The target is a SnoaL-like domain-containing protein from Actinomycetes.

Target sequence: MASANIEAIRASYAGFRDRDIEGILSGMHPDVEWVHPEGMAQYGLGGTKLGHAGIKDFLAHVPTVLGGMKLAPKEFIEQGDRVVVFGTREVTSRRGTTVTLDFVHSWTMRDGRAARMEDIFDTVAFHELIES

Starting minibinder: MSKFVKEFAEAAKKAPDSELIKLLREAVLEVVKENVEKGEKEGEAKIAALIDIAKEQVKEKLEQQ

Computed backbone of the complex, before any changes:
């Protein structure tokens, strides 16, 4: 049975699928934190992006690094206000190489909306894809 | 630190980068199972600790030359 937390997160993933920025943001607080590994800072995609504006900036920057990305969230594991999502993503380099890589999104929820999302993945494998 | 978190921290330090997410998934599932069976309400904090450990592991490995 899906919780309000999982429903909000699924709406954001549907927004990612549909390239619908308002859908992506619909499950997130205005003060949300989007956190990516520090090693991605070399591509302008690392560290913490703040609020809806930070997320928009992040998403606008992605095409300078990648040719494409499609998320496939597969498992939603909820404990209280922590939801950990395991899945895969098809990641395409700017040169056209596509691989499937694992990801983890850890969502911290507050009052039914996301206060933080933390992306965890094999950054060495991701770096190798980008340079392909 | 709980037993599961401590065991995960030790395993994560030894694991190759390609195995980290698999280990994290197993640890998260065990926290959820433990809290359902025992009625504990501390699983959220345990999961937060697992996530923090995993974040540090991926940060450290990318910074290697």

All structures and changes in binding described here are computed predictions, and none has been checked by experiment.

## Mutant 1

If the binder takes Leu24 to Gln, Ile47 to Asn and Leu62 to Glu, is the complex more or less stable?

Far less stable than the starting complex, by prediction. Originally, Leu24 rests on the target's Phe86 and Val104, Ile47 on its Gln79 and Arg82, and Leu62 on its Gly39, Thr123 and Val124. The mutant cannot be placed reliably, perhaps because polar groups replace hydrophobic packing at all three sites.

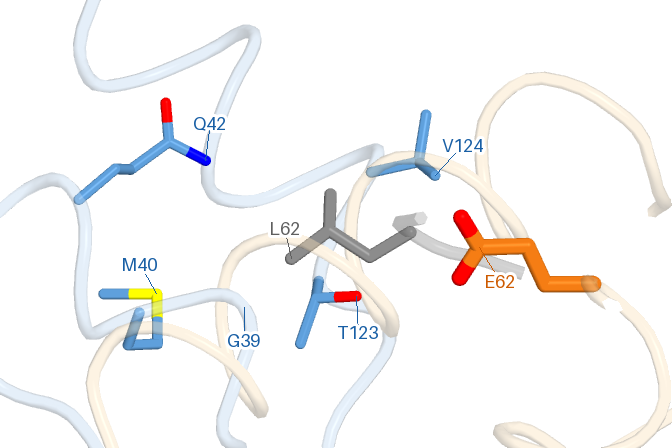
Leu62 to Glu, overlaid on the earlier pose, with the old side chain gray, the new one orange and target residues including Gly39, Thr123 and Val124 blue. These views use one predicted model apiece and draw its polar contacts as dashes; only those that persist from model to model count as bonds in the text.

## Mutant 2

Could you say whether Leu24 to Trp, Val28 to Tyr and Lys55 to Tyr in the binder favour binding?

No, they are predicted to be very unfavourable. In the starting design, Val28 touches the target's Ile77 and Lys55 forms a salt bridge with its Glu118. No dependable pose emerges. Tyrosine cannot keep that charge pair, and three large rings may crowd the interface.

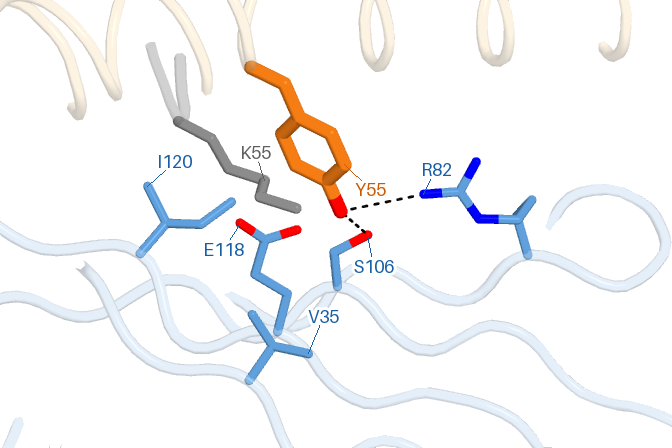
Lys55 to Tyr beside target Glu118 and Ile120.

## Mutant 3

Consider the binder mutations Arg25 to Ala, Leu29 to Met and Asp52 to Asn. Do they raise, lower or preserve binding?

They sharply lower predicted binding and leave the pose uncertain. Alanine cannot reproduce Arg25's salt bridge to target Glu75 or its reach across target Phe86. That loss may outweigh any relief from neutralising Asp52 near target Glu118, though the change at Leu29, beside target Ile77, could also matter.

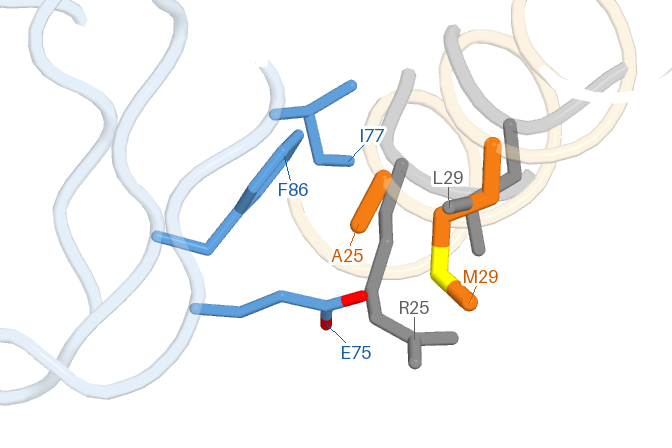
Arg25 to Ala and Leu29 to Met near target Glu75, Ile77 and Phe86.

## Mutant 4

Is a binder with Ile21 to Arg and Ile51 to Gln worse than the best design so far?

Yes, it is computed to be far worse, with no trustworthy pose. Ile21 normally covers target Phe86 and Asp102 through Val104, while Ile51 meets target Val84, Ser106 and Ile120. These largely nonpolar strand surfaces probably offer charged or polar groups little in return for shedding water.

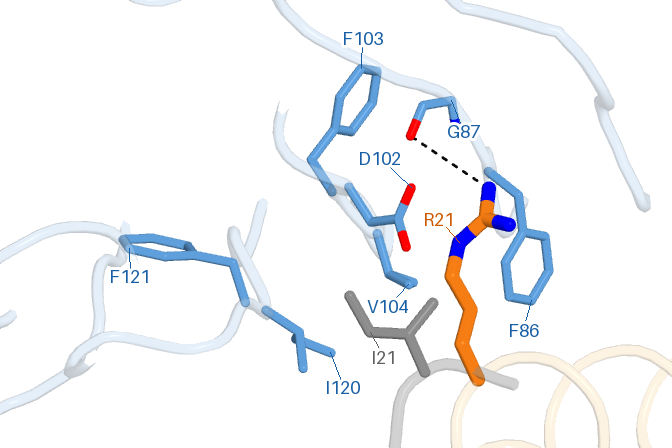
Ile21 to Arg near target Phe86, Asp102 and Val104.

## Mutant 5

With Leu24 to Ile and Val28 to Tyr in the binder, does the complex gain or lose stability?

It is predicted to lose a great deal. Ile24 keeps target Phe86 but misses target Val104. Tyr28 hydrogen-bonds to the target's Ile77 backbone and reaches its Val84 and Phe86, while binder Ile21 slips off that phenylalanine. The new ring may make its contacts at its neighbours' expense.

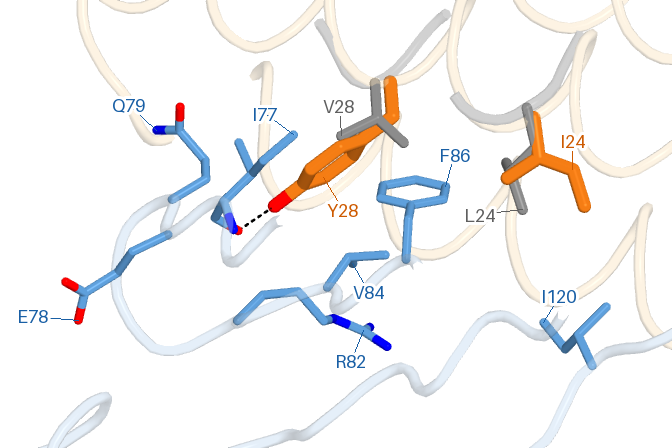
Val28 to Tyr and Leu24 to Ile against target Ile77, Val84 and Phe86.

## Mutant 6

Are Asp17 to Leu, Val28 to Glu and Leu29 to Phe favourable changes to the binder?

No, predicted binding is much weaker, and the pose is unresolved. Removing Asp17 should ease repulsion from target Asp122, but Val28 and Leu29 both lie against target Ile77, which may accept a carboxylate or a bulky ring poorly.

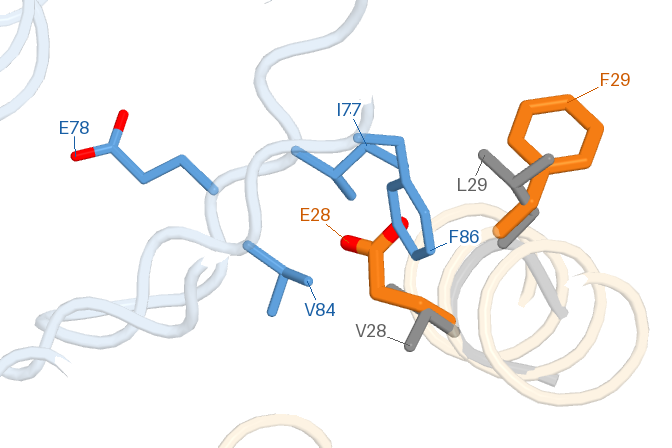
Val28 to Glu and Leu29 to Phe, overlaid on the earlier pose near target Ile77.

## Mutant 7

Take Ile47 to Tyr, Ile51 to Gln and Leu62 to Tyr in the binder. Does binding rise, fall or hold?

It falls steeply in the prediction. All three original side chains pack the binder's third helix against the target. Added bulk and polarity plausibly spoil that fit, but there is no reliable structure to show how.

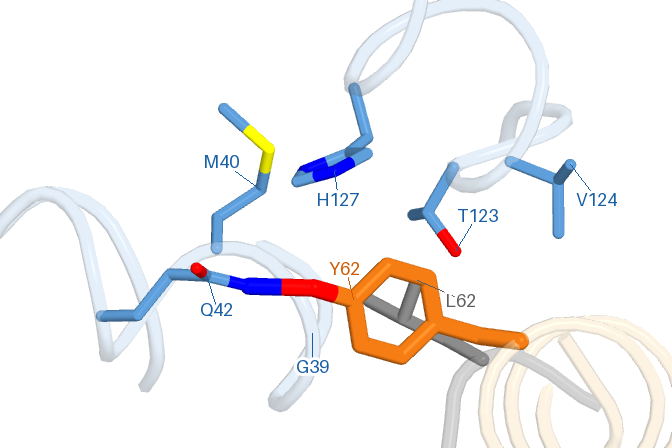
Leu62 to Tyr near target Gly39, Thr123 and Val124.

## Mutant 8

Does a binder with Arg25 to Val and Ala48 to Thr fare worse than the best design so far, still the starting one?

Yes, far worse by prediction, with no convincing placement. The salt bridge to target Glu75 is again impossible. Ala48 only grazes target Arg82, but it may share the blame, since both valine and threonine are branched near the backbone and suit helices poorly.

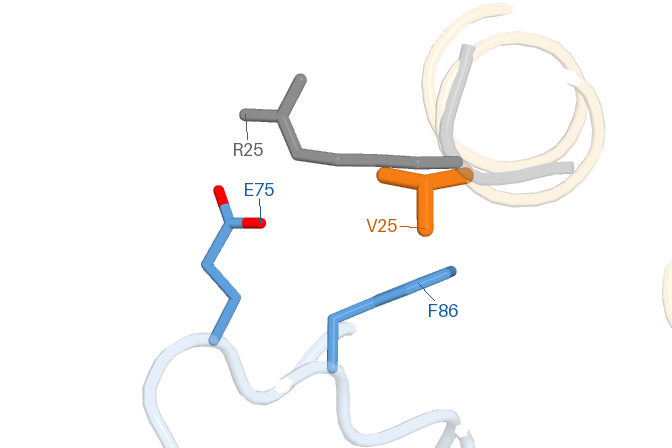
Arg25 to Val, overlaid on the earlier pose beside target Glu75 and Phe86.

## Mutant 9

If Ile21 to Asn and Asn35 to Ala go into the binder, is the complex more or less stable?

Far more stable, as modelled, and this becomes the best design so far. Asn21 retains contact with target Phe86, Asp102 and Val104 and adds a hydrogen bond to the target's Phe103 backbone. Ala35, like the asparagine before it, only brushes target Gln79. The new bond or alanine's preference for helices could help, but neither mutation is tested alone.

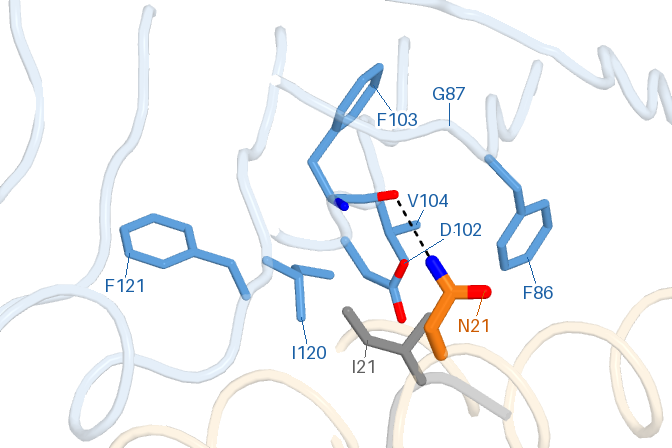
Ile21 to Asn beside target Phe86, Phe103 and Val104.

## Mutant 10

Could you say whether returning binder Asn21 to Ile, together with Ala54 to Leu, is favourable?

Yes, predicted binding improves, and both are carried forward with Ala35. Ile21 trades the hydrogen bond for packing against target Phe103. Leu54 meets target Ile120 as alanine did, while binder Ile51 loses target Val84. Leucine may fill the space more fully, so the result does not establish which residue is preferable at position 21.

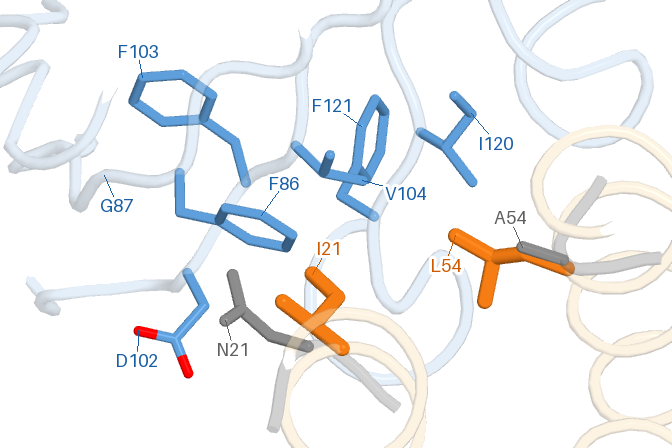
Asn21 to Ile and Ala54 to Leu near target Phe103, Val104 and Ile120.

## Mutant 11

Consider Asp17 to Asn and Glu44 to Thr in the binder. Do they raise, lower or preserve binding?

They roughly preserve predicted binding and are not kept. Asn17 touches target Asp122 without the former charge conflict. Glu44 lies on the target's Gly80 and Asp81 and hydrogen-bonds to the latter's backbone, whereas Thr44 bonds to the backbone of target Gln79. One backbone bond may substitute for the other.

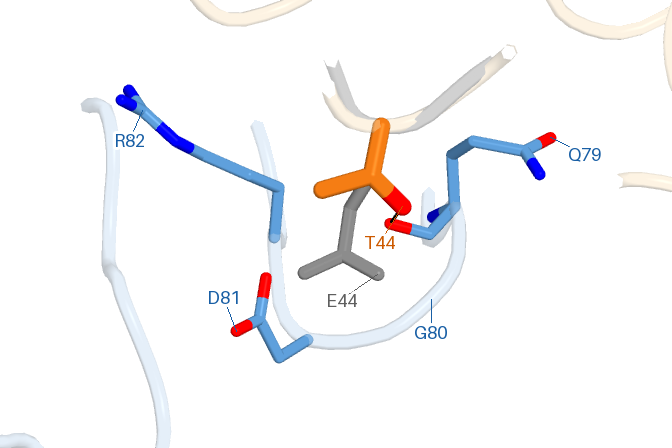
Glu44 to Thr beside target Gln79, Gly80 and Asp81.

## Mutant 12

Is a binder with Asp17 to Phe, Val32 to Thr and Ile51 to Asn worse than the best design so far?

Yes, it is predicted to be worse. Phe17 reaches the target's Phe121 and Asp122, Thr32 settles against its Gln79, and Asn51 replaces packing with a hydrogen bond at its Ser106. However, binder Ile21 loses target Asp102, Phe103 and Val104, which may cost more than the new contacts supply.

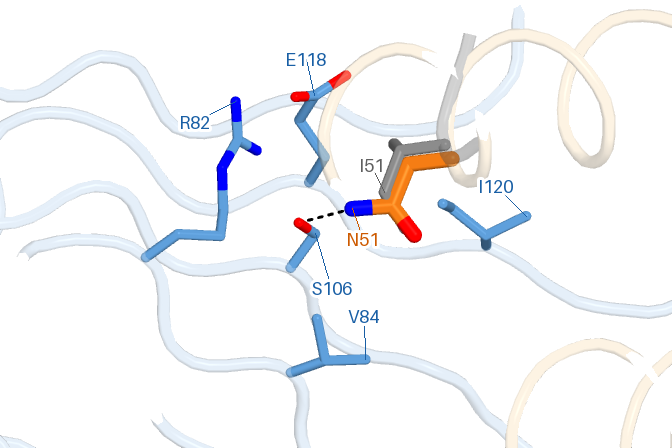
Ile51 to Asn near target Val84, Ser106 and Ile120.

## Mutant 13

Would Val28 to Glu and Val32 to Ser in the binder make the complex more or less stable?

Much less stable, by prediction, with no clear pose. Val28 sits on target Ile77, while Val32 only skims that residue and target Gln79. As in mutant 6, a negative charge against a hydrophobic side chain is a likely problem, though it is not isolated.

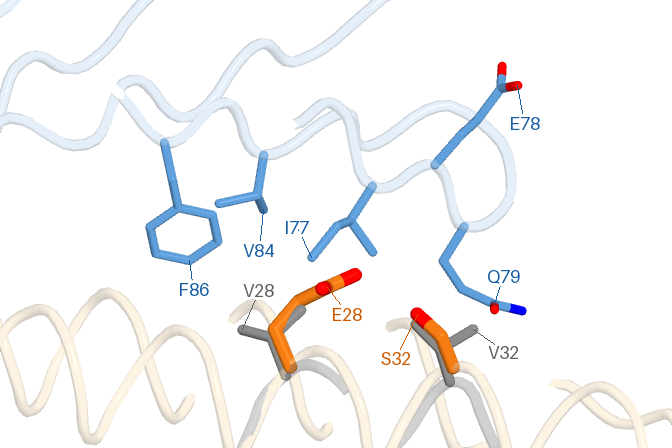
Val28 to Glu and Val32 to Ser, overlaid on the earlier pose near target Ile77 and Gln79.

## Mutant 14

Are the binder mutations Asp17 to Trp and Glu44 to Gln good for binding?

They are computed to be about neutral and are not retained. Trp17 spreads over target Asp102, Phe121 and Asp122, but binder Ile21 loses target Phe103 and binder Val58 loses target Phe121. Gln44 keeps glutamate's loop contacts and backbone bond, suggesting that these need no negative charge.

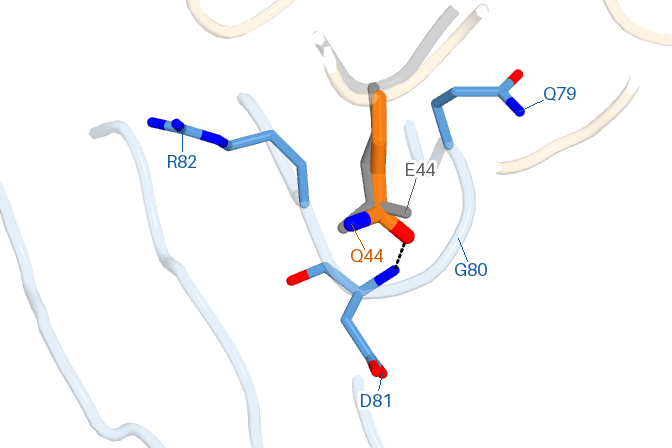
Glu44 to Gln beside target Gly80 and Asp81.

## Mutant 15

Suppose the binder takes Ile47 to Ser and Val58 to Leu. What happens to binding?

It is predicted to drop sharply. Ser47 hydrogen-bonds to target Gln79 but gives up isoleucine's packing there and on target Arg82. Leu58 keeps the target's Phe121 and exchanges its Thr123 for Asp122. Lost packing may dominate, despite a new salt bridge from binder Lys61 to target Asp122.

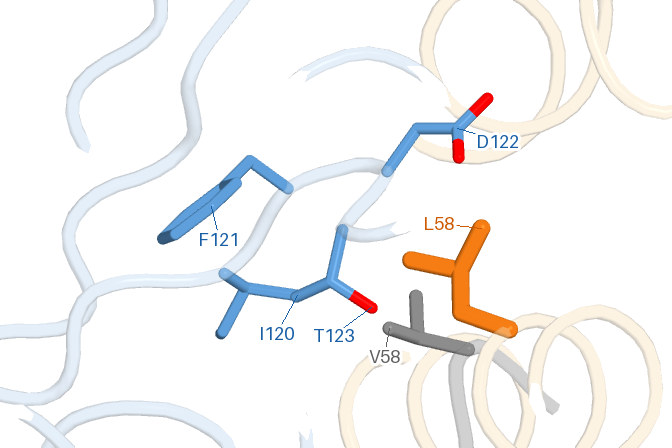
Val58 to Leu near target Phe121, Asp122 and Thr123.

## Mutant 16

Is a binder with Phe4 to Ile, Asp17 to Ser and Glu40 to Asp worse than the best design so far?

No, it is predicted to be better, and all three are kept. Where Asp17 faced a like charge, Ser17 hydrogen-bonds to target Asp122 and also touches target Val124. Binder positions 4 and 40 make no lasting target contact before or after. Serine offers the most visible explanation, but the others could act through the binder's fold.

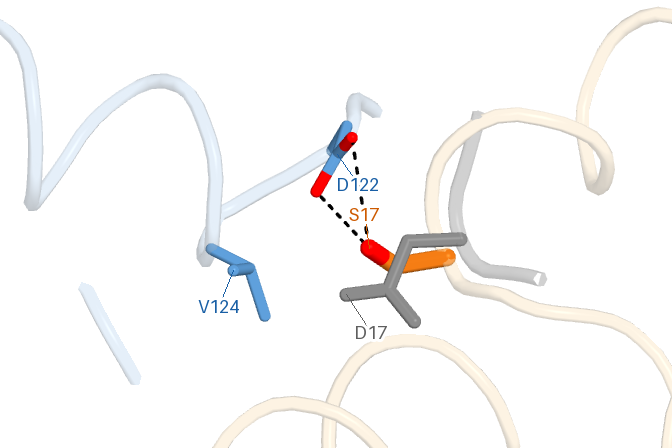
Asp17 to Ser beside target Asp122 and Val124.

## Mutant 17

With Arg25 to Trp, Glu44 to Tyr and Gln65 to Phe in the binder, is the complex more or less stable?

Far less stable in the prediction, and no pose is credible. Beforehand, Arg25 pairs with the target's Glu75, Glu44 bonds to its Asp81 backbone and Gln65 touches its Val124. Tryptophan removes the charge pair, and the three rings may be hard to accommodate.

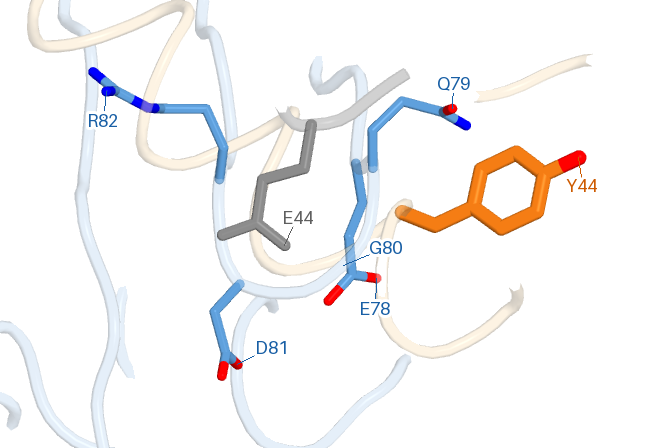
Glu44 to Tyr, overlaid on the earlier pose near target Gly80 and Asp81.

## Mutant 18

Could you say whether Gly43 to Gln and Ile47 to Glu help the binder?

No, they are predicted to be strongly unfavourable. Gln43 loses glycine's faint contact with target Gln79, while Glu47 keeps that residue but loses target Arg82 despite their opposite charges. The binder shifts, and its Ser17 leaves target Asp122 and Val124. Isoleucine may help hold the whole interface in register.

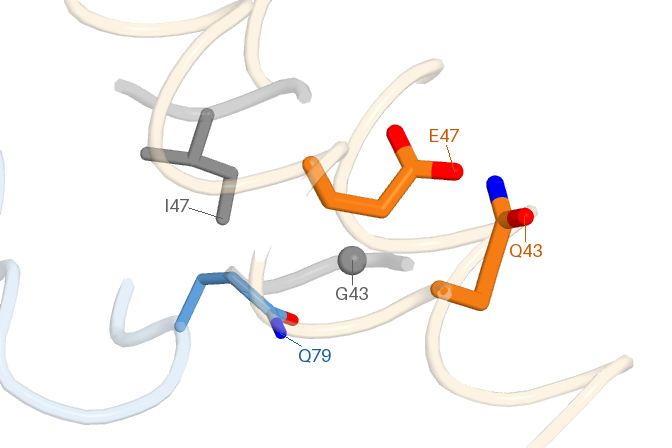
Ile47 to Glu and Gly43 to Gln near target Gln79, with the old binder overlaid on the new pose.

## Mutant 19

Consider Arg25 to Met and Gly43 to Ser in the binder. Is binding raised, lowered or preserved?

It is greatly lowered, as modelled. The pose shifts, placing Met25 on the target's Asp102, Val104 and Phe121, where arginine had instead engaged its Glu75 and Phe86. Ser43 rests on target Gln79, but binder Ser17 loses its hydrogen bond. Every mutant lacking Arg25 fares badly, which suggests an anchoring salt bridge, although each carries other mutations.

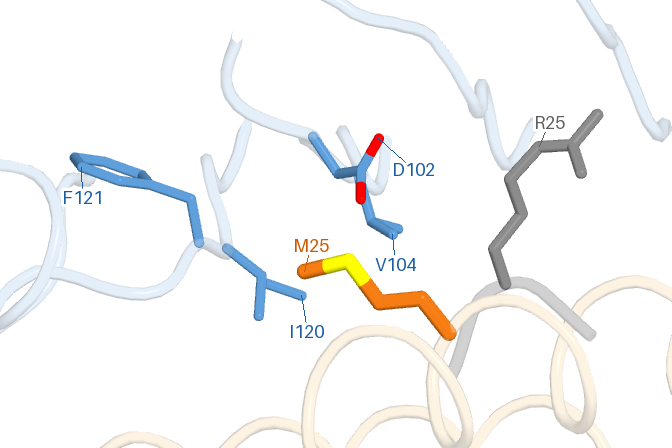
Arg25 to Met near target Asp102, Val104 and Phe121, with the old binder overlaid on the new pose.

## What the target wants

The best design overall is mutant 16, predicted to bind far better than the start. It carries Phe4 to Ile, Asp17 to Ser, Asn35 to Ala, Glu40 to Asp and Ala54 to Leu.

Final sequence: MSKIVKEFAEAAKKAPSSELIKLLREAVLEVVKEAVEKGDKEGEAKIAALIDILKEQVKEKLEQQ

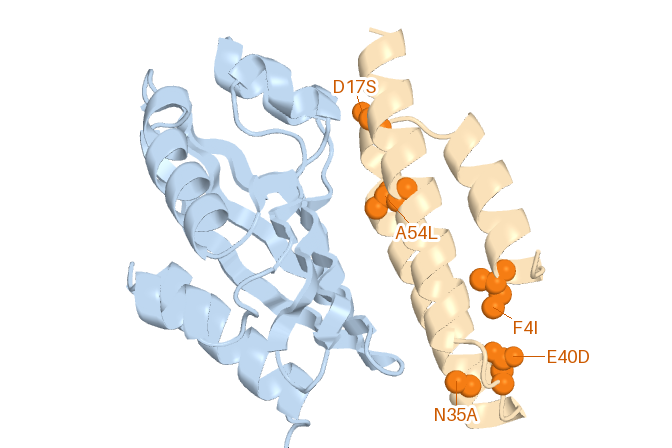
The final complex, with the target pale blue, the binder pale orange and side chains that differ from the start as orange spheres.

Since the mutations come in groups, preferences at single positions are inferences. The predictions favour medium-sized aliphatic side chains along the binder's second and third helices. Ile21, Leu24 and Val28 cover the target's Ile77, Phe86 and Val104 patch. Binder Ile47 lies on target Gln79 and Arg82, binder Ile51, Leu54 and Val58 gather around target Ile120, and binder Leu62 meets target Thr123 and Val124.

Polar residues are favoured where they have a partner: binder Arg25, Lys55 and Lys59 opposite target Glu75, Glu118 and Glu38 respectively, and a small, neutral hydrogen-bond donor at binder position 17 beside target Asp122. In the binder, asparagine at 21 and threonine or glutamine at 44 also appear acceptable, each bonding to target backbone.

The predictions argue against removing binder Arg25, charging its hydrophobic positions, crowding positions 24 and 28 with aromatic rings, or trading the packing at 47 and 51 for hydrogen bonds.